The target is RNase H from an unclassified Butyrivibrio.

Target sequence: MDNIDLYIHTSIKGVNPTTGKHIYVLEFKSDKGPVTLTGGPKDIEEATSYLAELRAINEALGRLKKTCSINIHIQNRILASALQNKWFAAWKSSGYKNSKGEDVAHKEEWETFNELLKDNTIKTVVCDRHSYSSWMENECGA

Starting minibinder: WFQAMNAAFQILIRAVEKEKKKMKKKKKKSKKEIEKALIKVIERPIRSLSPEQRKALEKYSASELLALASMFSPD

The predicted pose of the binder on its target:
Amino acid sequence: MDNIDLYIHTSIKGVNPTTGKHIYVLEFKSDKGPVTLTGGPKDIEEATSYLAELRAINEALGRLKKTCSINIHIQNRILASALQNKWFAAWKSSGYKNSKGEDVAHKEEWETFNELLKDNTIKTVVCDRHSYSSWMENECGA
Amino acid sequence: WFQAMNAAFQILIRAVEKEKKKMKKKKKKSKKEIEKALIKVIERPIRSLSPEQRKALEKYSASELLALASMFSPD
């Protein structure tokens, strides 16, 4: 199974929904060096960093034509917890309901994630900075 | 450095997908004939790339680039 690093960035900071951008880099490390594929920057409205990162992940997953092992590098710790603890799988089984019987936050995006994930495997890395951080910040304006 | 890589790779992905679509409209060919046609498509875009873009891809064989470009769909 091929190994892919997926790096996610959003200009959105803070806790209040706002307009910003998200961007990703898919990196495949070959014997002869890394090969990269970027997507974005793309505008997003009424979004927290959680939503922006999740949508960027979904866009990147939609680019894959082959089953891969994916290391996802993000900054939002609540999203990282959902990915690391596989909350998305439990939500799929429960019809995307919380303990009160209400739809979980961002149900549509999590439905898309579960659909795109299929046979891919993921690991999640919480990372403030990496080789692509400066470029991604520049492309997004923040 | 990787910006040239990304731009070149996007061009390759689009070129491979375009040729695959054209081959669906034609009679079937052997796997080796299909691979040869796609390798020629990859070689053609590489020659049209900027010097910086060509340098980013020059260490990879056409077969390696085809394998990599086939892993992804166009944006």
């Amino acid at each position: 199974m091929d190994n892919i690093d997926l790096y996610i960035h959003t200009s959105i900071k803070g806790v209040n929904p706002t307009t910003g951008k998200h961007i990703y880099v898919l990196e495949f490390k070959s014997d002869k060096g890394p090969v990269t594929l970027t997507g974005g920057p793309k505008d997003i409205e009424e979004a927290t960093s959680y939503l922006a990162e999740l949508r960027a992940i979904n866009e990147a997953l939609g680019r894959l034509k082959k089953t891969c092992s994916i290391n996802i590098h993000i900054q939002n710790r609540i999203l990282a917890s959902a990915l690391q603890n596989k909350w998305f799988a439990a939500w799929k089984s429960s019809g995307y309901k919380n303990s009160k019987g209400e739809d979980v936050a961002h149900k549509e995006e999590w439905e898309t994630f579960n659909e795109l994930l299929k046979d891919n495997t993921i690991k999640t890395v919480v990372c403030d900075r990496h080789s692509y951080s400066s470029w991604m910040e520049n492309e997004c304006g923040a | 450095w990787f910006q040239a890589m990304n731009a070149a790779f996007q061009i390759l992905i689009r070129a491979v997908e375009k040729e695959k679509k054209k081959m669906k409209k034609k009679k079937k060919k052997s796997k080796k004939e299909i691979e040869k046609a796609l390798i020629k498509v990859i070689e053609r875009p590489i020659r049209s790339l900027s010097p910086e873009q060509r340098k980013a891809l020059e260490k990879y064989s056409a077969s390696e680039l085809l394998a990599l470009a086939s892993m992804f769909s166009p944006d």

All structures here are computed, and every statement about binding comes from a prediction of the interface rather than a measurement.

## Binder Glu64

Each variant is built on and compared with the template, the leading design at that point, initially the starting minibinder. The first has tyrosine in place of Glu64, a helix 4 residue that lies against the target's Lys32 and forms a salt bridge with it.

The variant is a poorer predicted binder and is dropped. Tyr64 rests against the target's Phe28 instead, and that aromatic contact apparently does not repay the lost charge pair.

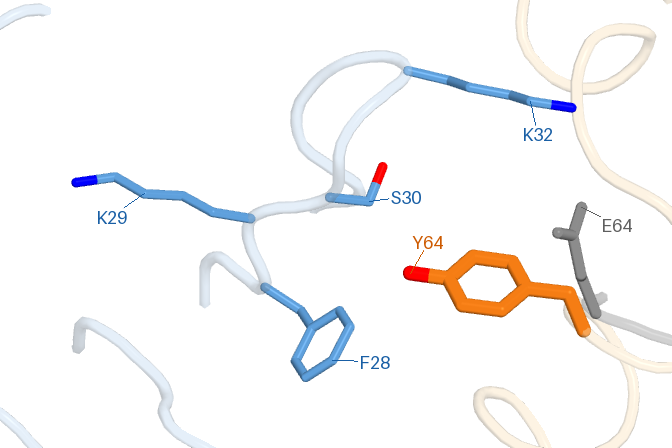
Tyrosine (orange) in place of Glu64 (gray), with the target's Phe28, Ser30 and Lys32 in blue. The close-ups each come from a single predicted structure, whose polar contacts are dashed; the text goes by what most predictions agree on, which may be fewer bonds.

## Binder Phe2

Valine goes in place of Phe2, which sits in the N-terminal loop and touches the target's Thr36, Tyr132 and Trp135.

Predicted affinity is about level, and the template stays. Val2 loses Thr36 but still reaches both aromatic residues, which suggests that a large ring is unnecessary here.

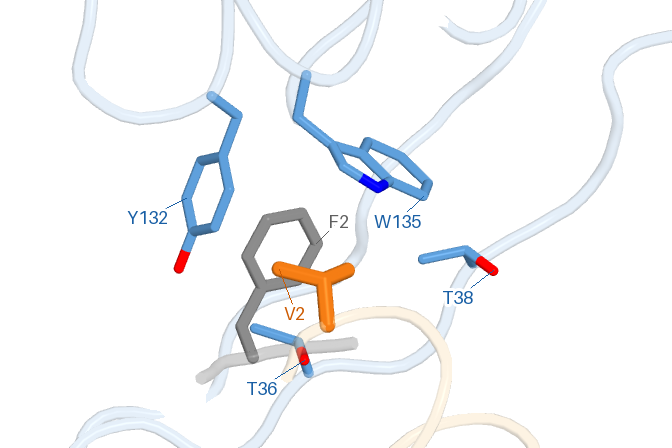
Valine in place of Phe2, with the target's Thr36, Tyr132 and Trp135.

## Binder Tyr60

This variant has valine in place of Tyr60, a loop residue that lies against the target's Lys32 and Val35 and hydrogen-bonds to the backbone of Gly33.

By the model it is far less likely to bind, so Tyr60 stays. No reliable bound structure emerges. Valine is probably too short to cover the surface that the ring spans.

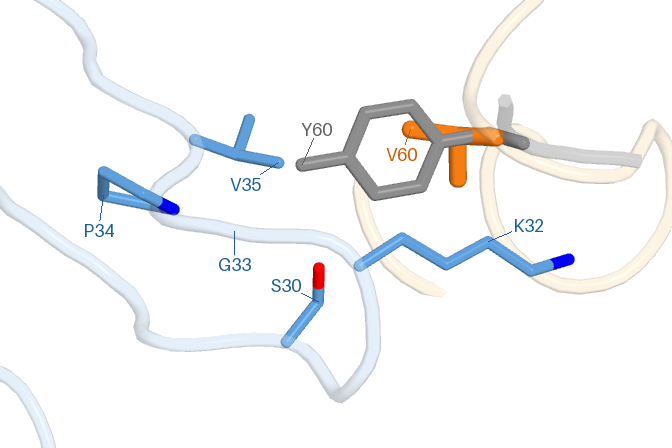
Valine in place of Tyr60, with the target's Lys32, Gly33 and Val35.

## Binder Phe2, Met5 and Met71

Three substitutions come together: leucine in place of Phe2, leucine in place of Met5 and tyrosine in place of Met71. Phe2 touches the target's Thr36, Tyr132 and Trp135, and Met5, in helix 1, touches Val35. Met71, in helix 4, meets the target's Asp2 and Phe28 and shares a backbone hydrogen bond with Lys65.

Predicted affinity falls steeply, and none is kept. The model cannot place the binder with confidence. A rigid tyrosine may fit badly where methionine can bend, but the three effects cannot be separated.

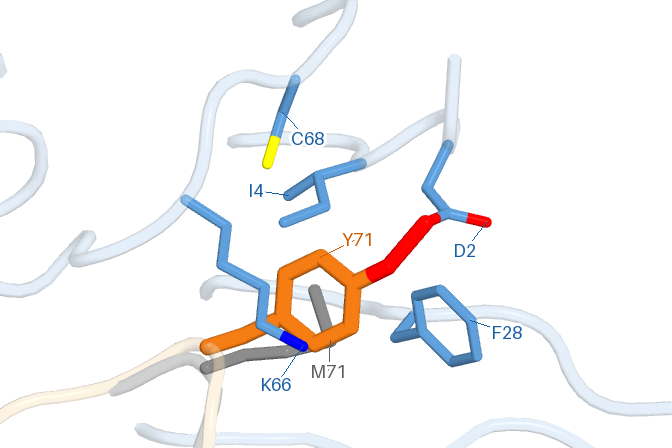
Tyrosine in place of Met71, with the target's Asp2, Ile4 and Phe28.

## Binder Tyr60

Phenylalanine in place of Tyr60 removes the hydroxyl from the residue that touches the target's Lys32 and Val35 and bonds to the Gly33 backbone.

The variant is about as likely to bind, by the model, and the template is unchanged. Phe60 keeps the Lys32 and Val35 contacts without the hydrogen bond, so the ring seems to matter more than the hydroxyl.

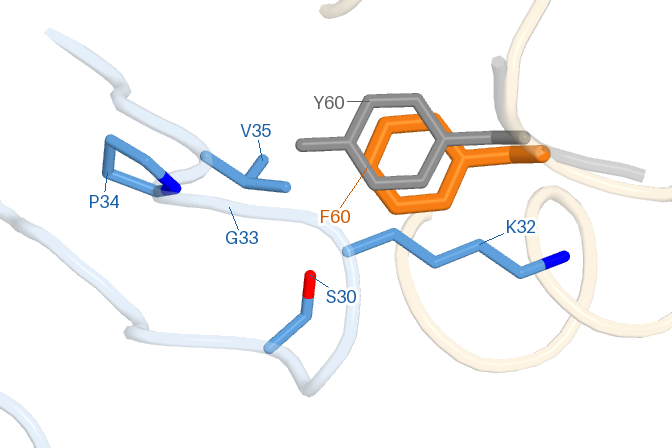
Phenylalanine in place of Tyr60, with the target's Lys32, Gly33 and Val35.

## Binder Ile13

Next is valine in place of Ile13, a helix 1 residue in contact with the target's Leu37.

This is a better predicted binder and becomes the template. Val13 still touches Leu37, and the binder's Met5 now also reaches the target's Thr36. A smaller side chain may let the helix settle more comfortably against that strand.

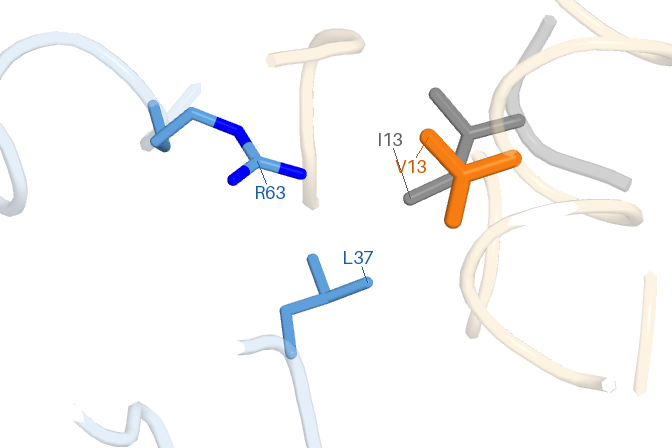
Valine in place of Ile13, with the target's Leu37 and Arg63.

## Binder Asn6, Lys29 and Ser73

The variant combines proline in place of Asn6, phenylalanine in place of Lys29 and histidine in place of Ser73. Asn6, in helix 1, hydrogen-bonds to the target's Thr36 and Thr38. Lys29 is in a loop with no lasting target contact. Ser73, in the C-terminal loop, bonds through its backbone to the target's Arg63 and touches Lys65.

Predicted affinity rises, and all three enter the template. Pro6 rests on Thr38 without the hydrogen bonds, and Phe29 likewise has no lasting contact. His73 keeps the backbone bonds and also lies against Arg63. Elsewhere, the binder's Tyr60 gains a bond to the target's Pro34 backbone, while Val13 leaves Leu37. Proline may steady the early part of helix 1 and histidine may cover Arg63 better, but no substitution can be credited alone.

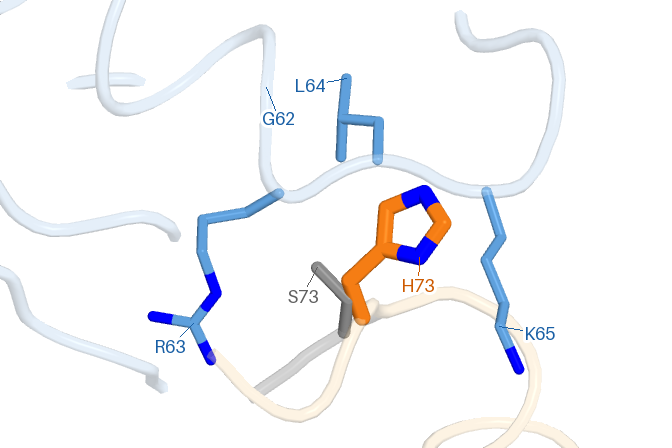
Histidine in place of Ser73, with the target's Arg63, Leu64 and Lys65.

## Binder Gln10, Leu68 and Phe72

Here the substitutions are aspartate in place of Gln10, glutamate in place of Leu68 and lysine in place of Phe72. Gln10, in helix 1, touches the target's Leu37 and hydrogen-bonds to Arg63. Leu68, in helix 4, covers the target's Phe28 and Val35, and Phe72, in the following loop, meets Leu37, Arg63 and Leu64.

The result is a much poorer predicted binder and is discarded. Its position on the target is uncertain. Putting charges against a largely hydrophobic surface is probably costly, though each one's share is unknown.

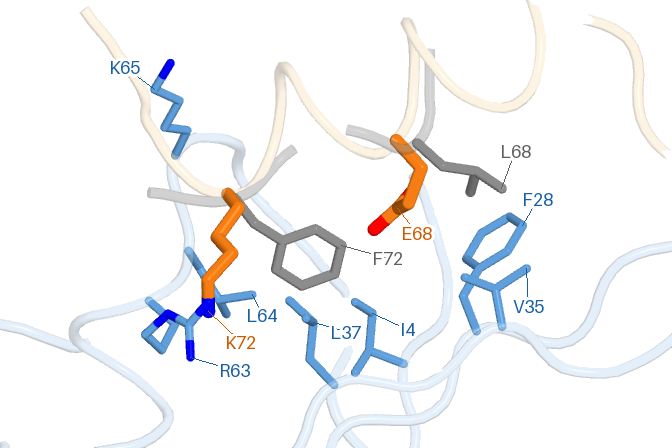
Lysine in place of Phe72 and glutamate in place of Leu68, laid onto the earlier design's pose, with the target's Phe28, Val35, Leu37 and Leu64.

## Binder Lys20

Glutamate goes in place of Lys20, a helix 1 residue whose positive charge sits close to the target's Lys65.

Predicted affinity hardly moves, so Lys20 remains. Glu20 does form a salt bridge with Lys65. It may add little because the binder's Glu17 already pairs with that lysine.

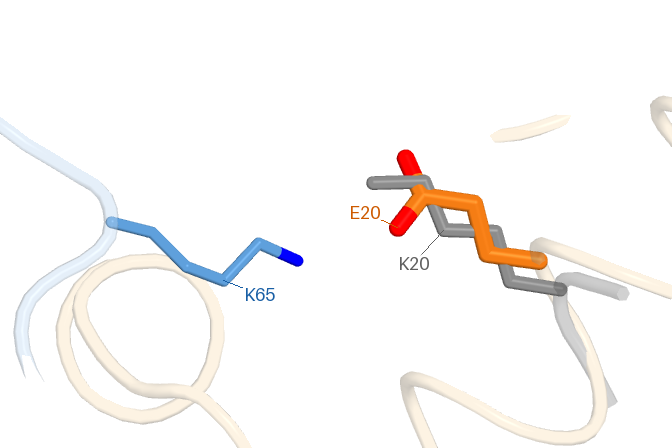
Glutamate in place of Lys20, with the target's Lys65.

## Binder Tyr60

This variant carries leucine in place of Tyr60, which touches the target's Lys32 and Val35 and bonds to the backbone of Gly33 and Pro34.

The model finds it far less likely to bind, and tyrosine is retained. There is no dependable complex to inspect. Taken with valine and phenylalanine, the result suggests that the site needs a flat aromatic ring, beyond simple hydrophobicity.

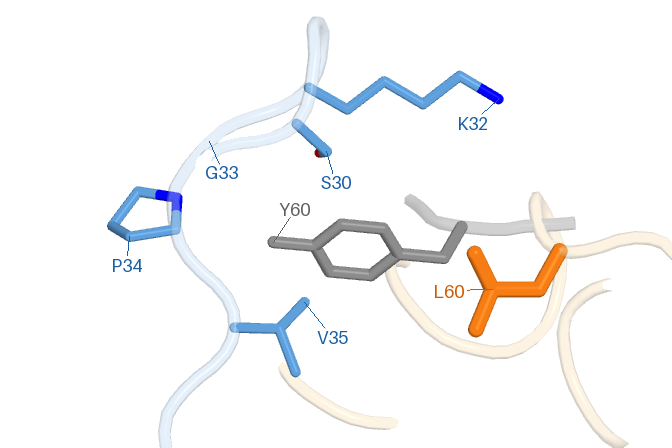
Leucine in place of Tyr60, laid onto the earlier design's pose, with the target's Lys32, Gly33, Pro34 and Val35.

## Binder Phe2, Met5 and Ser61

Leucine in place of Phe2 comes with phenylalanine in place of Met5 and tryptophan in place of Ser61. Phe2 now touches the target's Val25, Thr36, Thr38, Tyr132 and Trp135. Met5 meets the target's Val35, and Ser61, in a loop, only grazes Lys32.

Predicted affinity falls sharply, and the template stands. The model settles on no clear binding mode. The larger side chains at 5 and 61 could crowd the interface, but neither is tested alone.

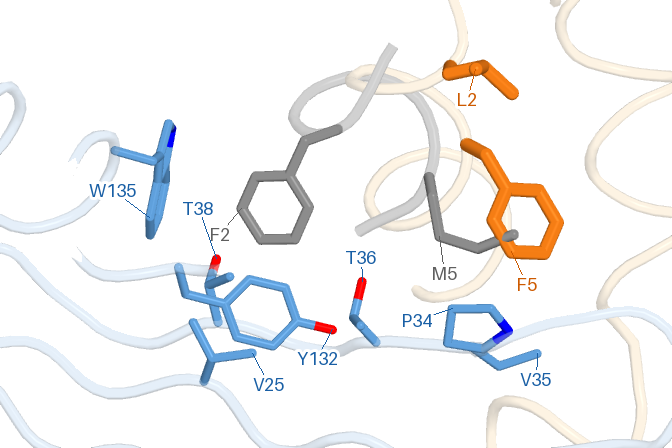
Leucine in place of Phe2 and phenylalanine in place of Met5, laid onto the earlier design's pose, with the target's Val35, Thr36, Tyr132 and Trp135.

## Binder Met71

The substitution is glutamate in place of Met71, which lies against the target's Asp2 and Ile4 and makes a backbone hydrogen bond with Lys65.

This much poorer predicted binder is set aside. It cannot be placed reliably, but a carboxylate here would probably be repelled by Asp2 and poorly solvated beside Ile4.

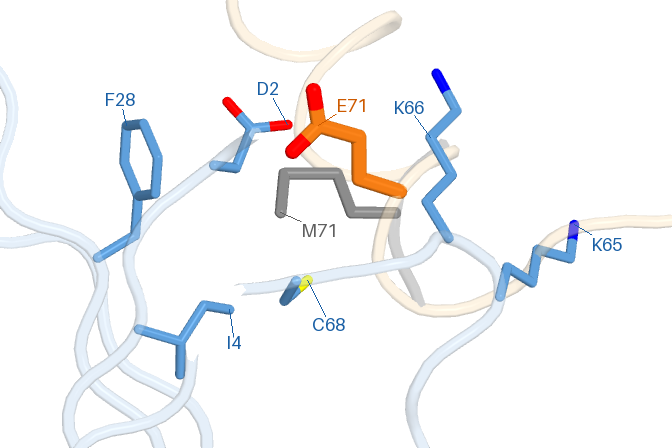
Glutamate in place of Met71, laid onto the earlier design's pose, with the target's Asp2, Ile4 and Lys65.

## Binder Lys59, Leu68 and Asp75

The variant has leucine in place of Lys59, lysine in place of Leu68 and serine in place of Asp75. Lys59, in a loop, touches the target's Lys32 and bonds to its backbone. Leu68 covers the target's Phe28 and Val35, and the terminal Asp75 just brushes Arg63.

It is much less likely to bind, by the model, and is not carried forward. Leu59 loses the hydrogen bond and nearly all contact with Lys32. Lys68 still lies on Phe28 and Val35, and Ser75 hydrogen-bonds to Arg63. The lost bond and the charge on a hydrophobic patch are both plausible causes.

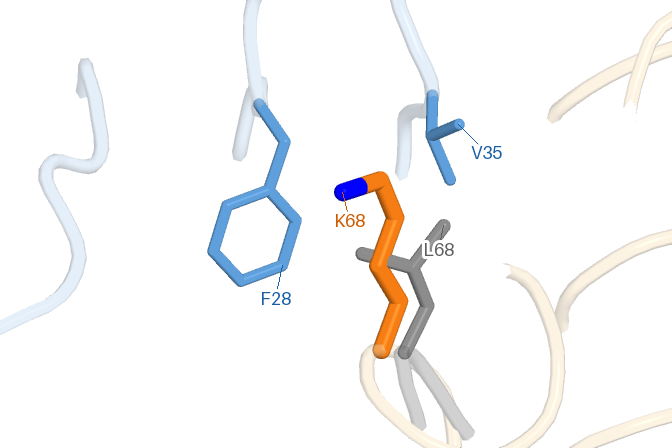
Lysine in place of Leu68, with the target's Phe28 and Val35.

## Binder Phe2, Tyr60 and Pro74

This combination is leucine in place of Phe2, phenylalanine in place of Tyr60 and leucine in place of Pro74. Phe2 contacts the target's surface around Thr36, Tyr132 and Trp135. Tyr60 touches the target's Lys32 and Val35 and bonds to the Gly33 and Pro34 backbone, while Pro74, in the C-terminal loop, skims Arg63.

Predicted affinity falls a long way, leaving the template as it is. Leu2 keeps only Tyr132 and Trp135, Phe60 loses the hydrogen bonds, and Leu74 still skims Arg63. Phe60 alone was neutral on an earlier template, and the contacts do not explain so large a drop.

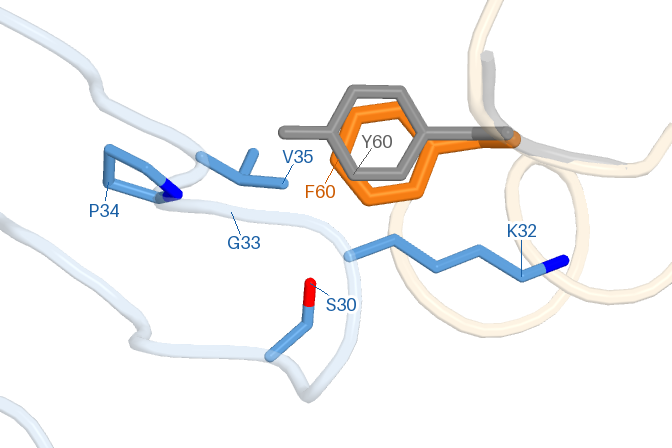
Phenylalanine in place of Tyr60, with the target's Lys32, Gly33, Pro34 and Val35.

## Binder Met71

Leucine goes in place of Met71, the residue that touches the target's Asp2 and Ile4 and bonds to the Lys65 backbone.

The variant is a comparable predicted binder, and methionine stays. Leu71 keeps Asp2 and the backbone bond, trading Ile4 for the target's Lys66. Given the glutamate result, an uncharged side chain of about this size seems to suffice.

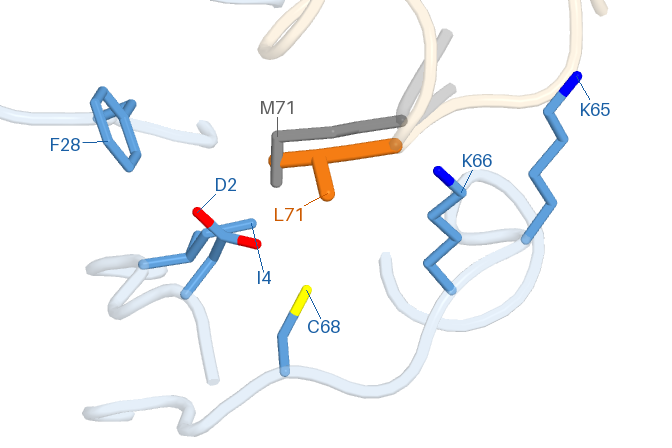
Leucine in place of Met71, with the target's Asp2, Ile4, Lys65 and Lys66.

## Binder Phe2

This variant has glutamate in place of Phe2, whose ring touches the target's Val25, Thr36, Thr38, Tyr132 and Trp135.

Predicted affinity rises, making it the new template. Glu2 retains only a glancing contact with Thr36. The binder's Trp1 now lies against Tyr132 and Trp135, and Met5 and Pro6 reach Thr36. A residue that prefers solvent may free this surface for its neighbors, which would fit the earlier finding that the ring is dispensable.

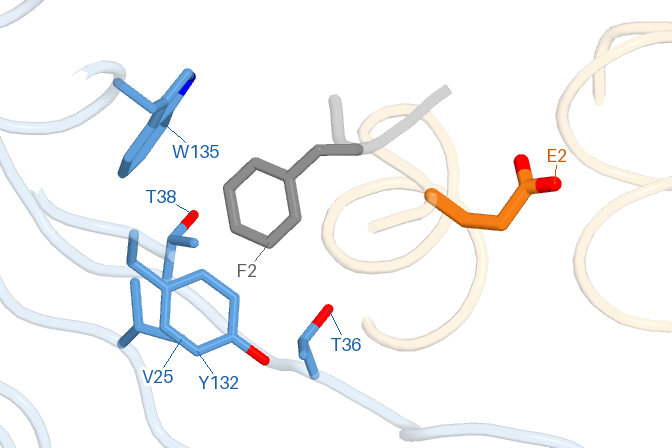
Glutamate in place of Phe2, with the target's Thr36, Tyr132 and Trp135.

## The resulting design

The best design overall carries Glu2, Pro6, Val13, Phe29 and His73. It is a far better predicted binder than the starting minibinder, and its interface is modelled with confidence.

Final sequence: WEQAMPAAFQILVRAVEKEKKKMKKKKKFSKKEIEKALIKVIERPIRSLSPEQRKALEKYSASELLALASMFHPD

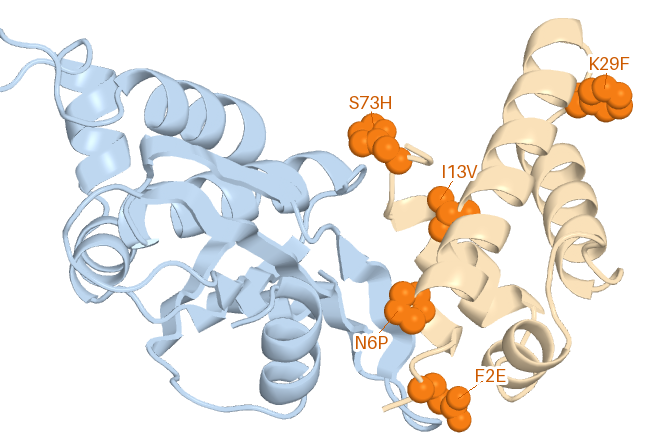
The whole final complex, with the target pale blue, the binder pale orange and the side chains that differ from the start as orange spheres.

The predictions favor hydrophobic cover for the target's Ile4, Phe28, Val35 and Leu37, supplied by the binder's Met5, Phe9, Leu68, Met71 and Phe72. Methionine or leucine suits position 71, while glutamate does not. Charges at 68 and 72 also look worth avoiding, although they appear only in combined variants.

Around the target's Lys32, the model favors an aromatic ring at binder position 60 over valine or leucine, and the salt-bridging Glu64 over tyrosine. The target's Arg63 and Lys65 are met by the binder's Gln10, Glu17, His73 and Asp75, and a further acid at position 20 brings no predicted gain.

Toward the binder's N-terminus, the predictions prefer valine to isoleucine at 13 and glutamate to phenylalanine at 2, leaving Trp1 to cover the target's Tyr132 and Trp135. Pro6, Phe29 and His73 are favored as a set, with their separate contributions unknown.